Antibody Fv variants against a DUF1843 domain-containing protein

Target, a DUF1843 domain-containing protein: MENESTLEHETTLEHALDVAKANHKQAQKLLEQAIAANASGDVTDQRVEQLRGLLTVATEDLQRVMREQ

Starting Fv: VH: QVQLQQSGPRLVRPSQTLSLTCAISGDSVSSSFIYWSWIRQSPSRGLEWLGRTYKASGWKNDYAVSVKSRITVNPDTSRNQFTLQLNSVTPEDTALYYCARESAESSGDLSNYFDYWGQGTLVTVSS VL: QSALTQPASVSGSPGQSITISCTGTSSDVLFLMFVNWYQQHPDKAPKVLLYEASKRPSGVSSRFSGSKSGNTASLTISGLQAEDQADYHCSSETDNDNWVFGGGTKLTVL

A model of the two together, with the target as the first chain:
Amino acid sequence: MENESTLEHETTLEHALDVAKANHKQAQKLLEQAIAANASGDVTDQRVEQLRGLLTVATEDLQRVMREQ
Amino acid sequence: QVQLQQSGPRLVRPSQTLSLTCAISGDSVSSSFIYWSWIRQSPSRGLEWLGRTYKASGWKNDYAVSVKSRITVNPDTSRNQFTLQLNSVTPEDTALYYCARESAESSGDLSNYFDYWGQGTLVTVSS
Amino acid sequence: QSALTQPASVSGSPGQSITISCTGTSSDVLFLMFVNWYQQHPDKAPKVLLYEASKRPSGVSSRFSGSKSGNTASLTISGLQAEDQADYHCSSETDNDNWVFGGGTKLTVL
Repeated sequence: MENESTLEHETTLEHALDVAKANHKQAQKLLEQAIAANASGDVTDQRVEQLRGLLTVATEDLQRVMREQ
Repeated sequence: QVQLQQSGPRLVRPSQTLSLTCAISGDSVSSSFIYWSWIRQSPSRGLEWLGRTYKASGWKNDYAVSVKSRITVNPDTSRNQFTLQLNSVTPEDTALYYCARESAESSGDLSNYFDYWGQGTLVTVSS
Repeated sequence: QSALTQPASVSGSPGQSITISCTGTSSDVLFLMFVNWYQQHPDKAPKVLLYEASKRPSGVSSRFSGSKSGNTASLTISGLQAEDQADYHCSSETDNDNWVFGGGTKLTVL
């Protein structure tokens, strides 16, 4: 049987991946919503660009966490 | 150089409307990419963002879910100010109210923050 | 219900380093990239210390630093000084373009 320390380490990595996936999915949703709102004039061009940057950072974070397994 | 000066009554009775004004100097309420917020603070709730107004193609608002049925934030370009109206107040609305400017540090940054704050107005809701 | 959880209080001695945590309670509420930190002295408005988890606005001391891991952001104050005694607030945006604040942390310098 694996000891508690080994199991705890594996659970921590799984949690970090779950968080990175959730953040990436949310960043996609926010950007899609902002693009739609910007087309109707409800959201500024700057806000859309901020959310594009957020998606880029969330994507890079997800890729990094996946490499760390 | 940017200063935010608050005014408004400090005592409001239950069921009435709380009204506060934030006068802006050193900037314009209609400035591009600037958001004008109201935030309140109480011992039981801490800091609580209430809502904002800003200029996109026209004037827009975002309001906190907890107050969105009761709140209005309006710009006044002729006086270079913005206002808070919170309807149907109860003692739970007793708080220190701040106005604040929300902006990015630079044009390339991905996040805004509240860079200038008014002096605060303690509003008591009591009979 | 607070979307961001902070310890109610922390303390340290002058010259030490201390860390204040800010933990999201739900994955759909927080973007750690947008976590900001504010310092508030008594009877004063909050003042921003960090934005985007770790960036310092112009004029903020390098003694203030920030990091993030998972759903937790941290503010570290190194070389603790008496004037650092204050309340500290984290904040983030939600998925509805709202702002939320943590409950705040009172730092006592012993």

The site comprised a target loop, G41 to T44, and helical surface on either side of it. Numbering is sequential along each chain; binder residues carry VH or VL, and all others belong to the target. In the starting Fv, CDR-H2 lay against G41 and D42, CDR-H1 against T44 and Q46, and CDR-H3 against Q50 and G53. CDR-L1 covered L54 and V57, while CDR-L3 paired with R47 and touched L30. The structures were computed, and every statement about binding is a prediction from a modelled interface rather than a measurement. Each design was made from, and compared with, the best one so far, called the parent.

With VH D109L, VH N112S and VL D97Q, the complex was predicted to be looser than the parent's. VH N112 had hydrogen-bonded to Q50, VL D97 had formed a salt bridge with R47, and VH D109 had only grazed Q50. The design could not be placed reliably on the target. Serine may be too short to reach Q50, and glutamine lacks the charge that complements R47, but neither effect was isolated.

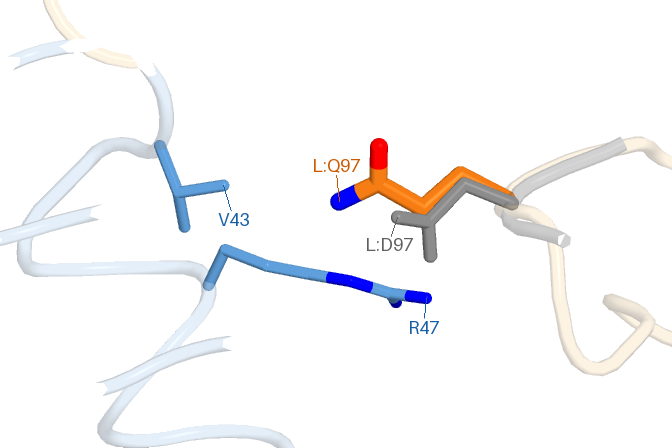
VL D97Q beside V43 and R47, with the old side chain gray, the new one orange and the target residues blue. Only one of the repeated predictions is pictured each time, with dashes for its possible hydrogen bonds; only those that persist from model to model count as bonds in the text.

Introduced alone, VH Y35Q lowered the predicted affinity. The CDR-H1 tyrosine had made only marginal contact with T44 and R47, and the variant's pose was uncertain, so the contacts did not explain the loss. The ring may help support the neighbouring binder loops.

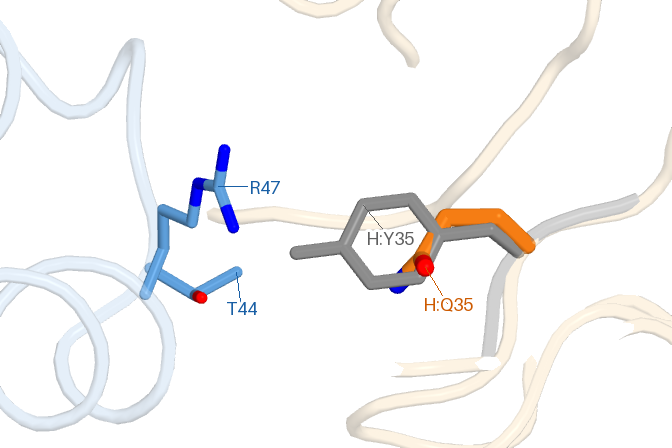
VH Y35Q with target T44 and R47.

The design carrying VH S57T, VH K60E and VH L110V was expected to bind far more loosely than the parent. VH S57 had hydrogen-bonded to the G41 backbone, VH K60 had formed a salt bridge with D42, and VH L110 had rested on G53. No dependable model of the new complex emerged. Placing glutamate beside the acidic D42 was a plausible cause, although the other changes may have contributed.

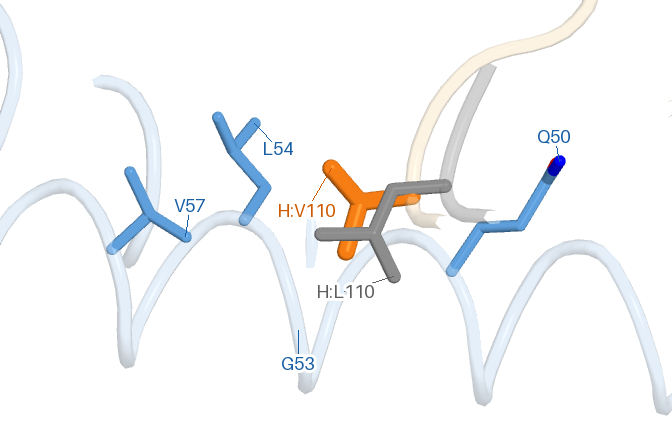
VH L110V with target Q50, G53, L54 and V57.

For VH Y35N, VH S57Y and VL M33V, the computed consequence was a large loss of binding. The changes removed the ring near T44 and R47, put a bulky residue where serine had fitted against G41, and shortened the CDR-L1 side chain that had covered L54 and V57. Crowding at the loop and poorer hydrophobic contact were both possible, but the binding geometry remained unresolved.

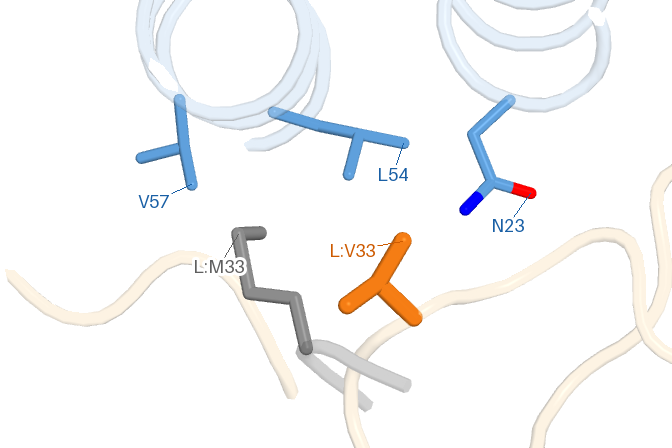
VL M33V with target N23, L54 and V57, the variant laid onto the parent's pose.

The VH G58R variant's modelled grip on the target was far tighter than before. Glycine at this CDR-H2 position had made no lasting contact. Arginine formed a salt bridge with D42 and a hydrogen bond to the S40 backbone, while its own backbone bonded to that of G41. Nearby, VH A56 gained contact with T44, and the VH S57 side chain lost its hydrogen bond to G41. A long, positive side chain appeared well suited to a loop offering both a carboxylate and accessible backbone. This design became the parent.

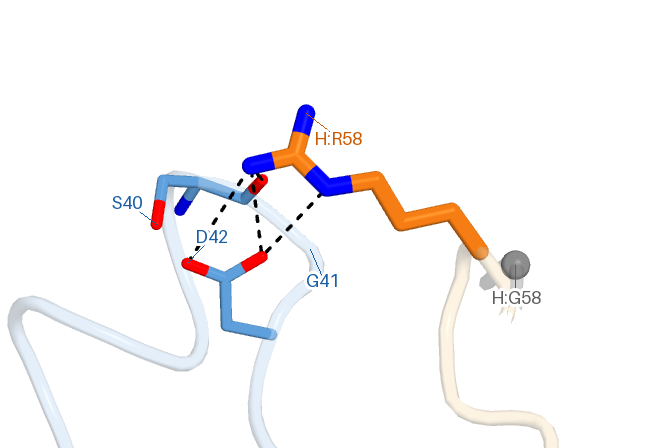
VH G58R with target S40, G41 and D42.

The complex bearing VL F34N was predicted to be about as tight as the new parent's. In this background neither phenylalanine nor asparagine at that CDR-L1 position held a steady contact with the target, which may explain the tolerance. The change was not kept.

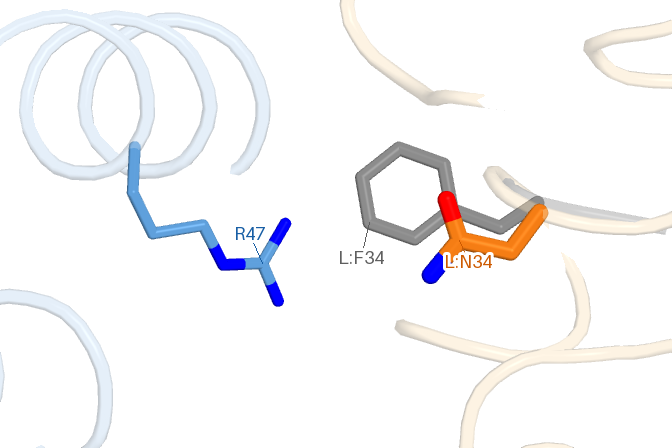
VL F34N with target R47.

Introduced together, VH Y35F, VL E93L and VL D95F severely compromised the predicted affinity. In CDR-L3, the VL E93 salt bridge with R47 gave way to a glancing leucine contact. VL D95 had hydrogen-bonded to Q26 and touched L30, whereas phenylalanine lay against N23, Q26, A27 and L54. VH F35 made no steady contact. The pose also shifted: VH F33 left Q46 and met D42 and V43, and VH Y54 lost its hydrogen bond to D42 as VH S57 gained one. The added nonpolar contact seemingly did not make up for the polar pairings removed.

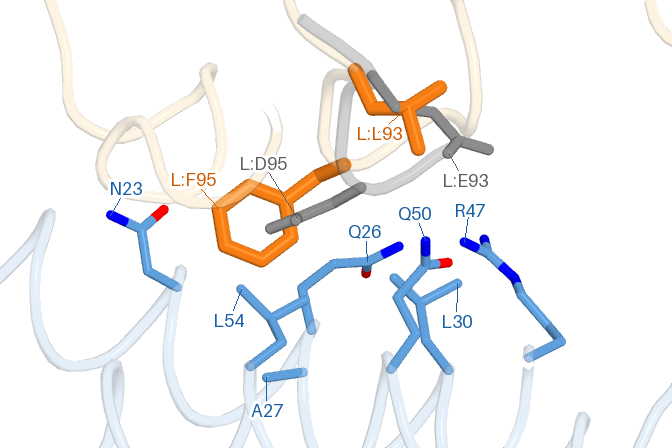
VL D95F and VL E93L with target N23, Q26, L30, R47 and L54, the parent laid onto the new pose.

A design with VH L110Q, VH S111Y and VL V29T was expected to be far weaker than the parent. VH L110 had sat against G53, while VH S111 and VL V29 had only brushed Q50 and N23, respectively. The new contacts could not be assigned with confidence. Glutamine may suit the helix surface at G53 less well than leucine, and tyrosine may not fit beside Q50.

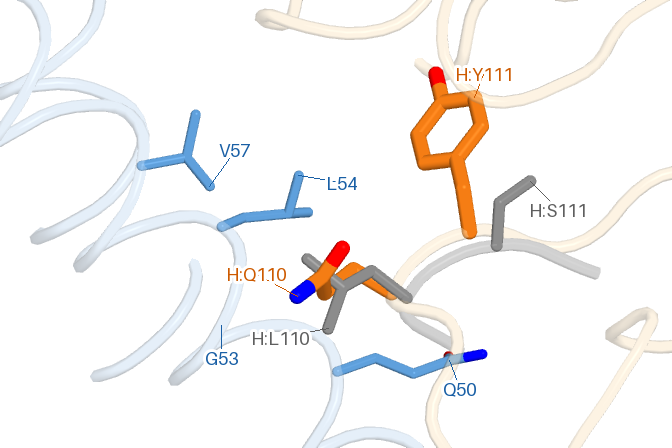
VH L110Q and VH S111Y with target Q50, G53, L54 and V57.

The computed effect of VH Y35H, VH S57Y and VH S111H on binding was a large loss. In the parent, VH S57 lay close against G41, backbone bonded to backbone, and the other altered residues made only faint contact. The variant had no trustworthy pose. Both designs containing VH S57Y thus fared badly, consistent with limited room at G41, but both also replaced VH Y35, so the cause remained open.

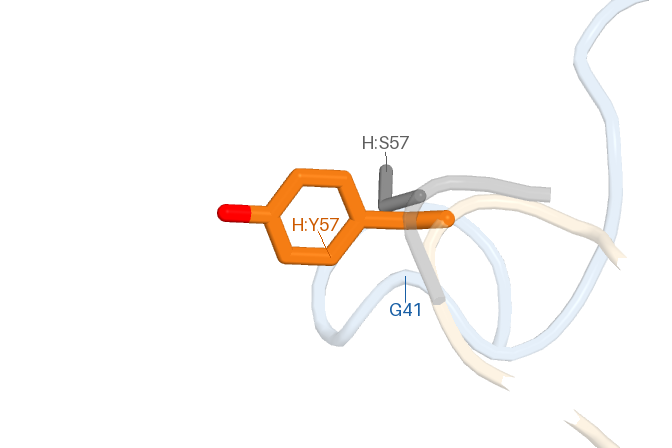
VH S57Y with target G41.

The VL F34V variant's predicted hold was essentially no tighter or looser than before. Valine reached L54, as did VH L110, but VL D95 lost its hydrogen bond to Q26. These differences may have offset one another, and the parent was retained.

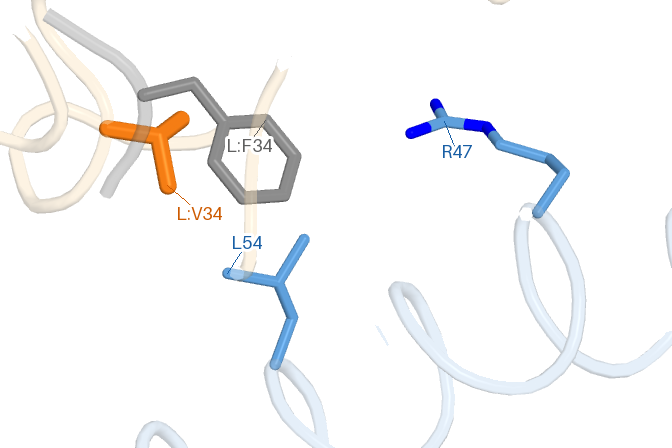
VL F34V with target R47 and L54.

With VH K60R, the modelled complex was looser than the parent's. Arginine lay against D42 just as lysine had, but VH A56 lost contact with D42 and VH R58 lost its backbone hydrogen bond to G41. Although the charge was conserved, the larger guanidinium group may have disturbed the seating of CDR-H2 on the loop.

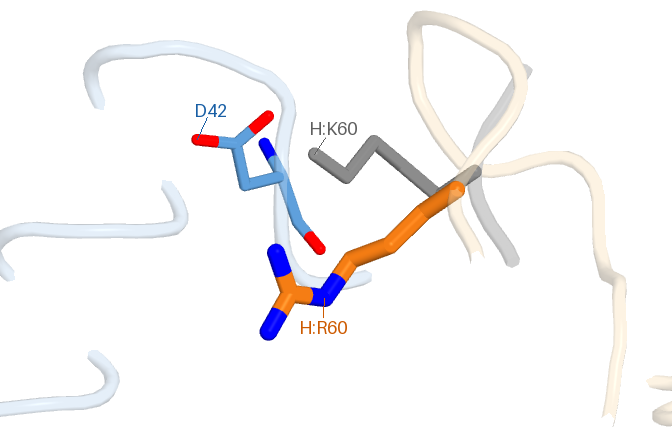
VH K60R with target D42.

Placed in the parent, VH R58S reduced the expected affinity. Serine only skimmed G41, giving up the salt bridge with D42 and the hydrogen bonds to S40 and G41. VH A56 also came away from D42 and T44, and a new contact between VL M33 and target A58 did not compensate. This suggested that the benefit of VH G58R came from arginine's reach and charge more than from simply replacing glycine.

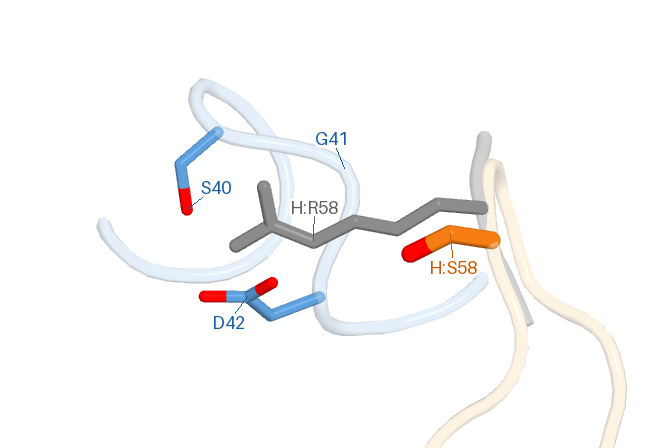
VH R58S with target S40, G41 and D42.

The VL D95Y design was practically indistinguishable from the parent in predicted binding. Aspartate had hydrogen-bonded to Q26 and touched L30; tyrosine stayed against Q26 and bonded to N23 instead. One polar contact apparently substituted for another, so a negative charge did not seem necessary here. The change was not carried forward.

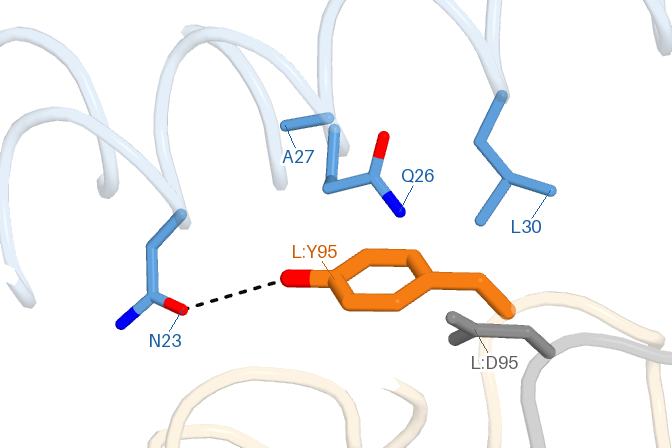
VL D95Y with target N23, Q26, A27 and L30.

For VH F33D, the computed result was a gain in binding. The CDR-H1 phenylalanine had leaned on T44 and Q46. Aspartate preserved the Q46 contact and formed a hydrogen bond with T44, suggesting that this polar patch was better matched by a small polar side chain than by an aromatic ring. This design, which also carried VH G58R, became the parent.

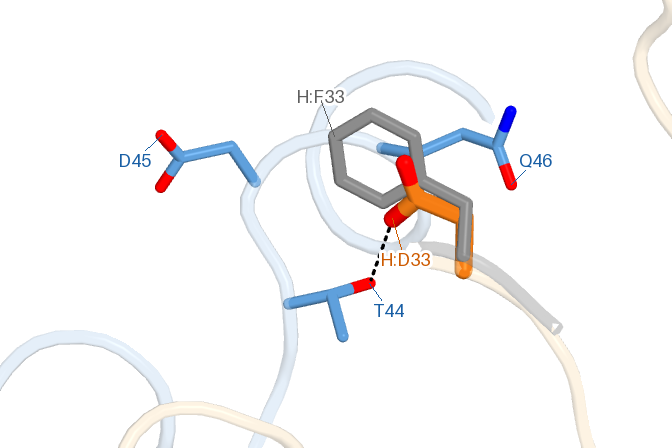
VH F33D with target T44, D45 and Q46.

The VH L110I variant's modelled grip was about the same as before. Isoleucine remained on G53 and extended to L54, and VH K60 gained a salt bridge with D42. The extra contacts brought no clear advantage, and either aliphatic side chain seemed adequate on this helix face. Leucine was retained.

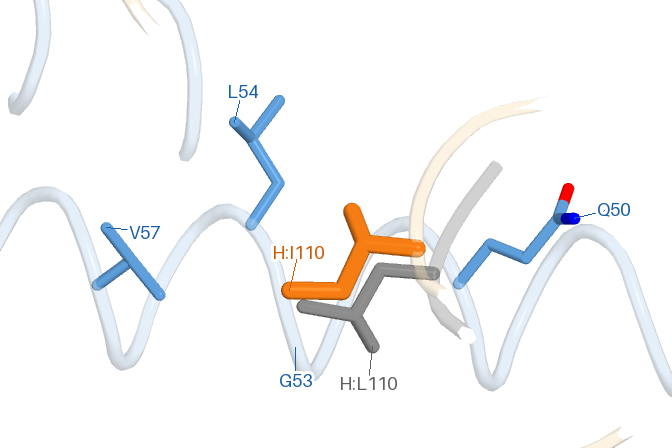
VH L110I with target Q50, G53, L54 and V57.

The complex formed with VH D33N, VH Y54F and VL F34L was predicted to be tighter than the parent's. VH N33 stayed against Q46 without the hydrogen bond to T44. VH F54, lacking the tyrosine hydroxyl, lost the bond to the D42 backbone and scarcely met that residue. VL L34 contacted L54, as phenylalanine had in this parent. The contacts did not account for the improvement, and no single change could be credited. All three were carried into the new parent.

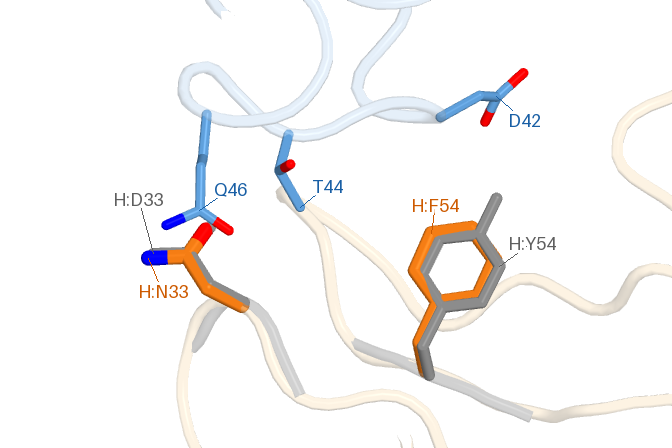
VH D33N and VH Y54F with target D42, T44 and Q46.

In combination, VH S57N, VH S111K and VL E93I lowered the predicted affinity. VH N57 maintained serine's contacts with G41, but VL I93 could not form the salt bridge with R47, and VH K111 brought a positive charge to the edge of R47 and Q50. Elsewhere, VH R58 lost its backbone bond to G41 and VH A56 left T44, while VL D95 gained a salt bridge with K29. Poorer charge matching around R47 was a reasonable, though unisolated, explanation. The parent was kept.

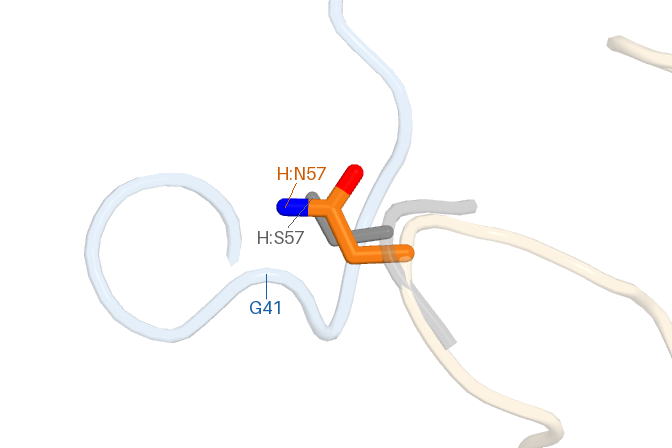
VH S57N with target G41.

The best design overall carried VH F33N, VH Y54F, VH G58R and VL F34L relative to the starting Fv. It was predicted to bind far more tightly than the start, and its interface was modelled with confidence.

Final Fv: VH: QVQLQQSGPRLVRPSQTLSLTCAISGDSVSSSNIYWSWIRQSPSRGLEWLGRTFKASRWKNDYAVSVKSRITVNPDTSRNQFTLQLNSVTPEDTALYYCARESAESSGDLSNYFDYWGQGTLVTVSS VL: QSALTQPASVSGSPGQSITISCTGTSSDVLFLMLVNWYQQHPDKAPKVLLYEASKRPSGVSSRFSGSKSGNTASLTISGLQAEDQADYHCSSETDNDNWVFGGGTKLTVL

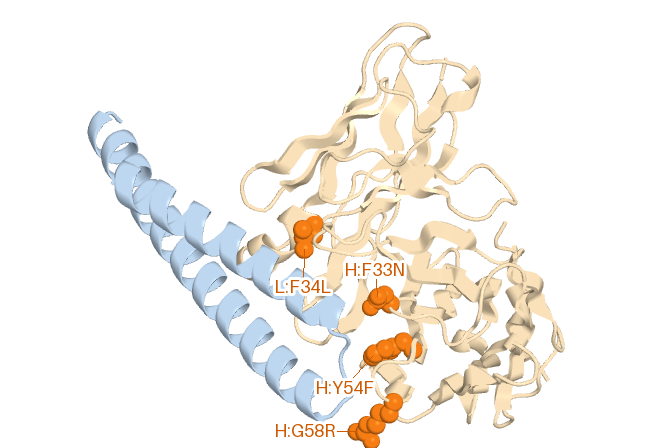
The whole final complex, with the target pale blue, the binder pale orange and the side chains that differ from the start as orange spheres.

Taken together, the predictions favored a binder that fits CDR-H2 closely to the target loop around G41 and D42. The clearest preference was for arginine at VH 58, pairing with D42, accompanied by lysine rather than arginine at VH 60; the small VH A56 and VH S57 completed that surface. Near T44 and Q46 they favored a small polar residue at VH 33, with tyrosine retained at VH 35. The best design also kept the acidic VL E93 and VL D97 against R47 and VH N112 against Q50, although these were only ever changed alongside other positions.

On the helices, the favored design placed hydrophobic side chains at VH 110 on G53, VL 33 on V57 and VL 29 to 31 along V19 to L30. VL 34 tolerated varied residues, and VL 95 accepted either aspartate or tyrosine. The predictions argued against shortening VH R58 to serine and, less directly because the evidence came from combined changes, against an acid at VH 60, a bulky ring at VH 57 and the removal of negative charge beside R47.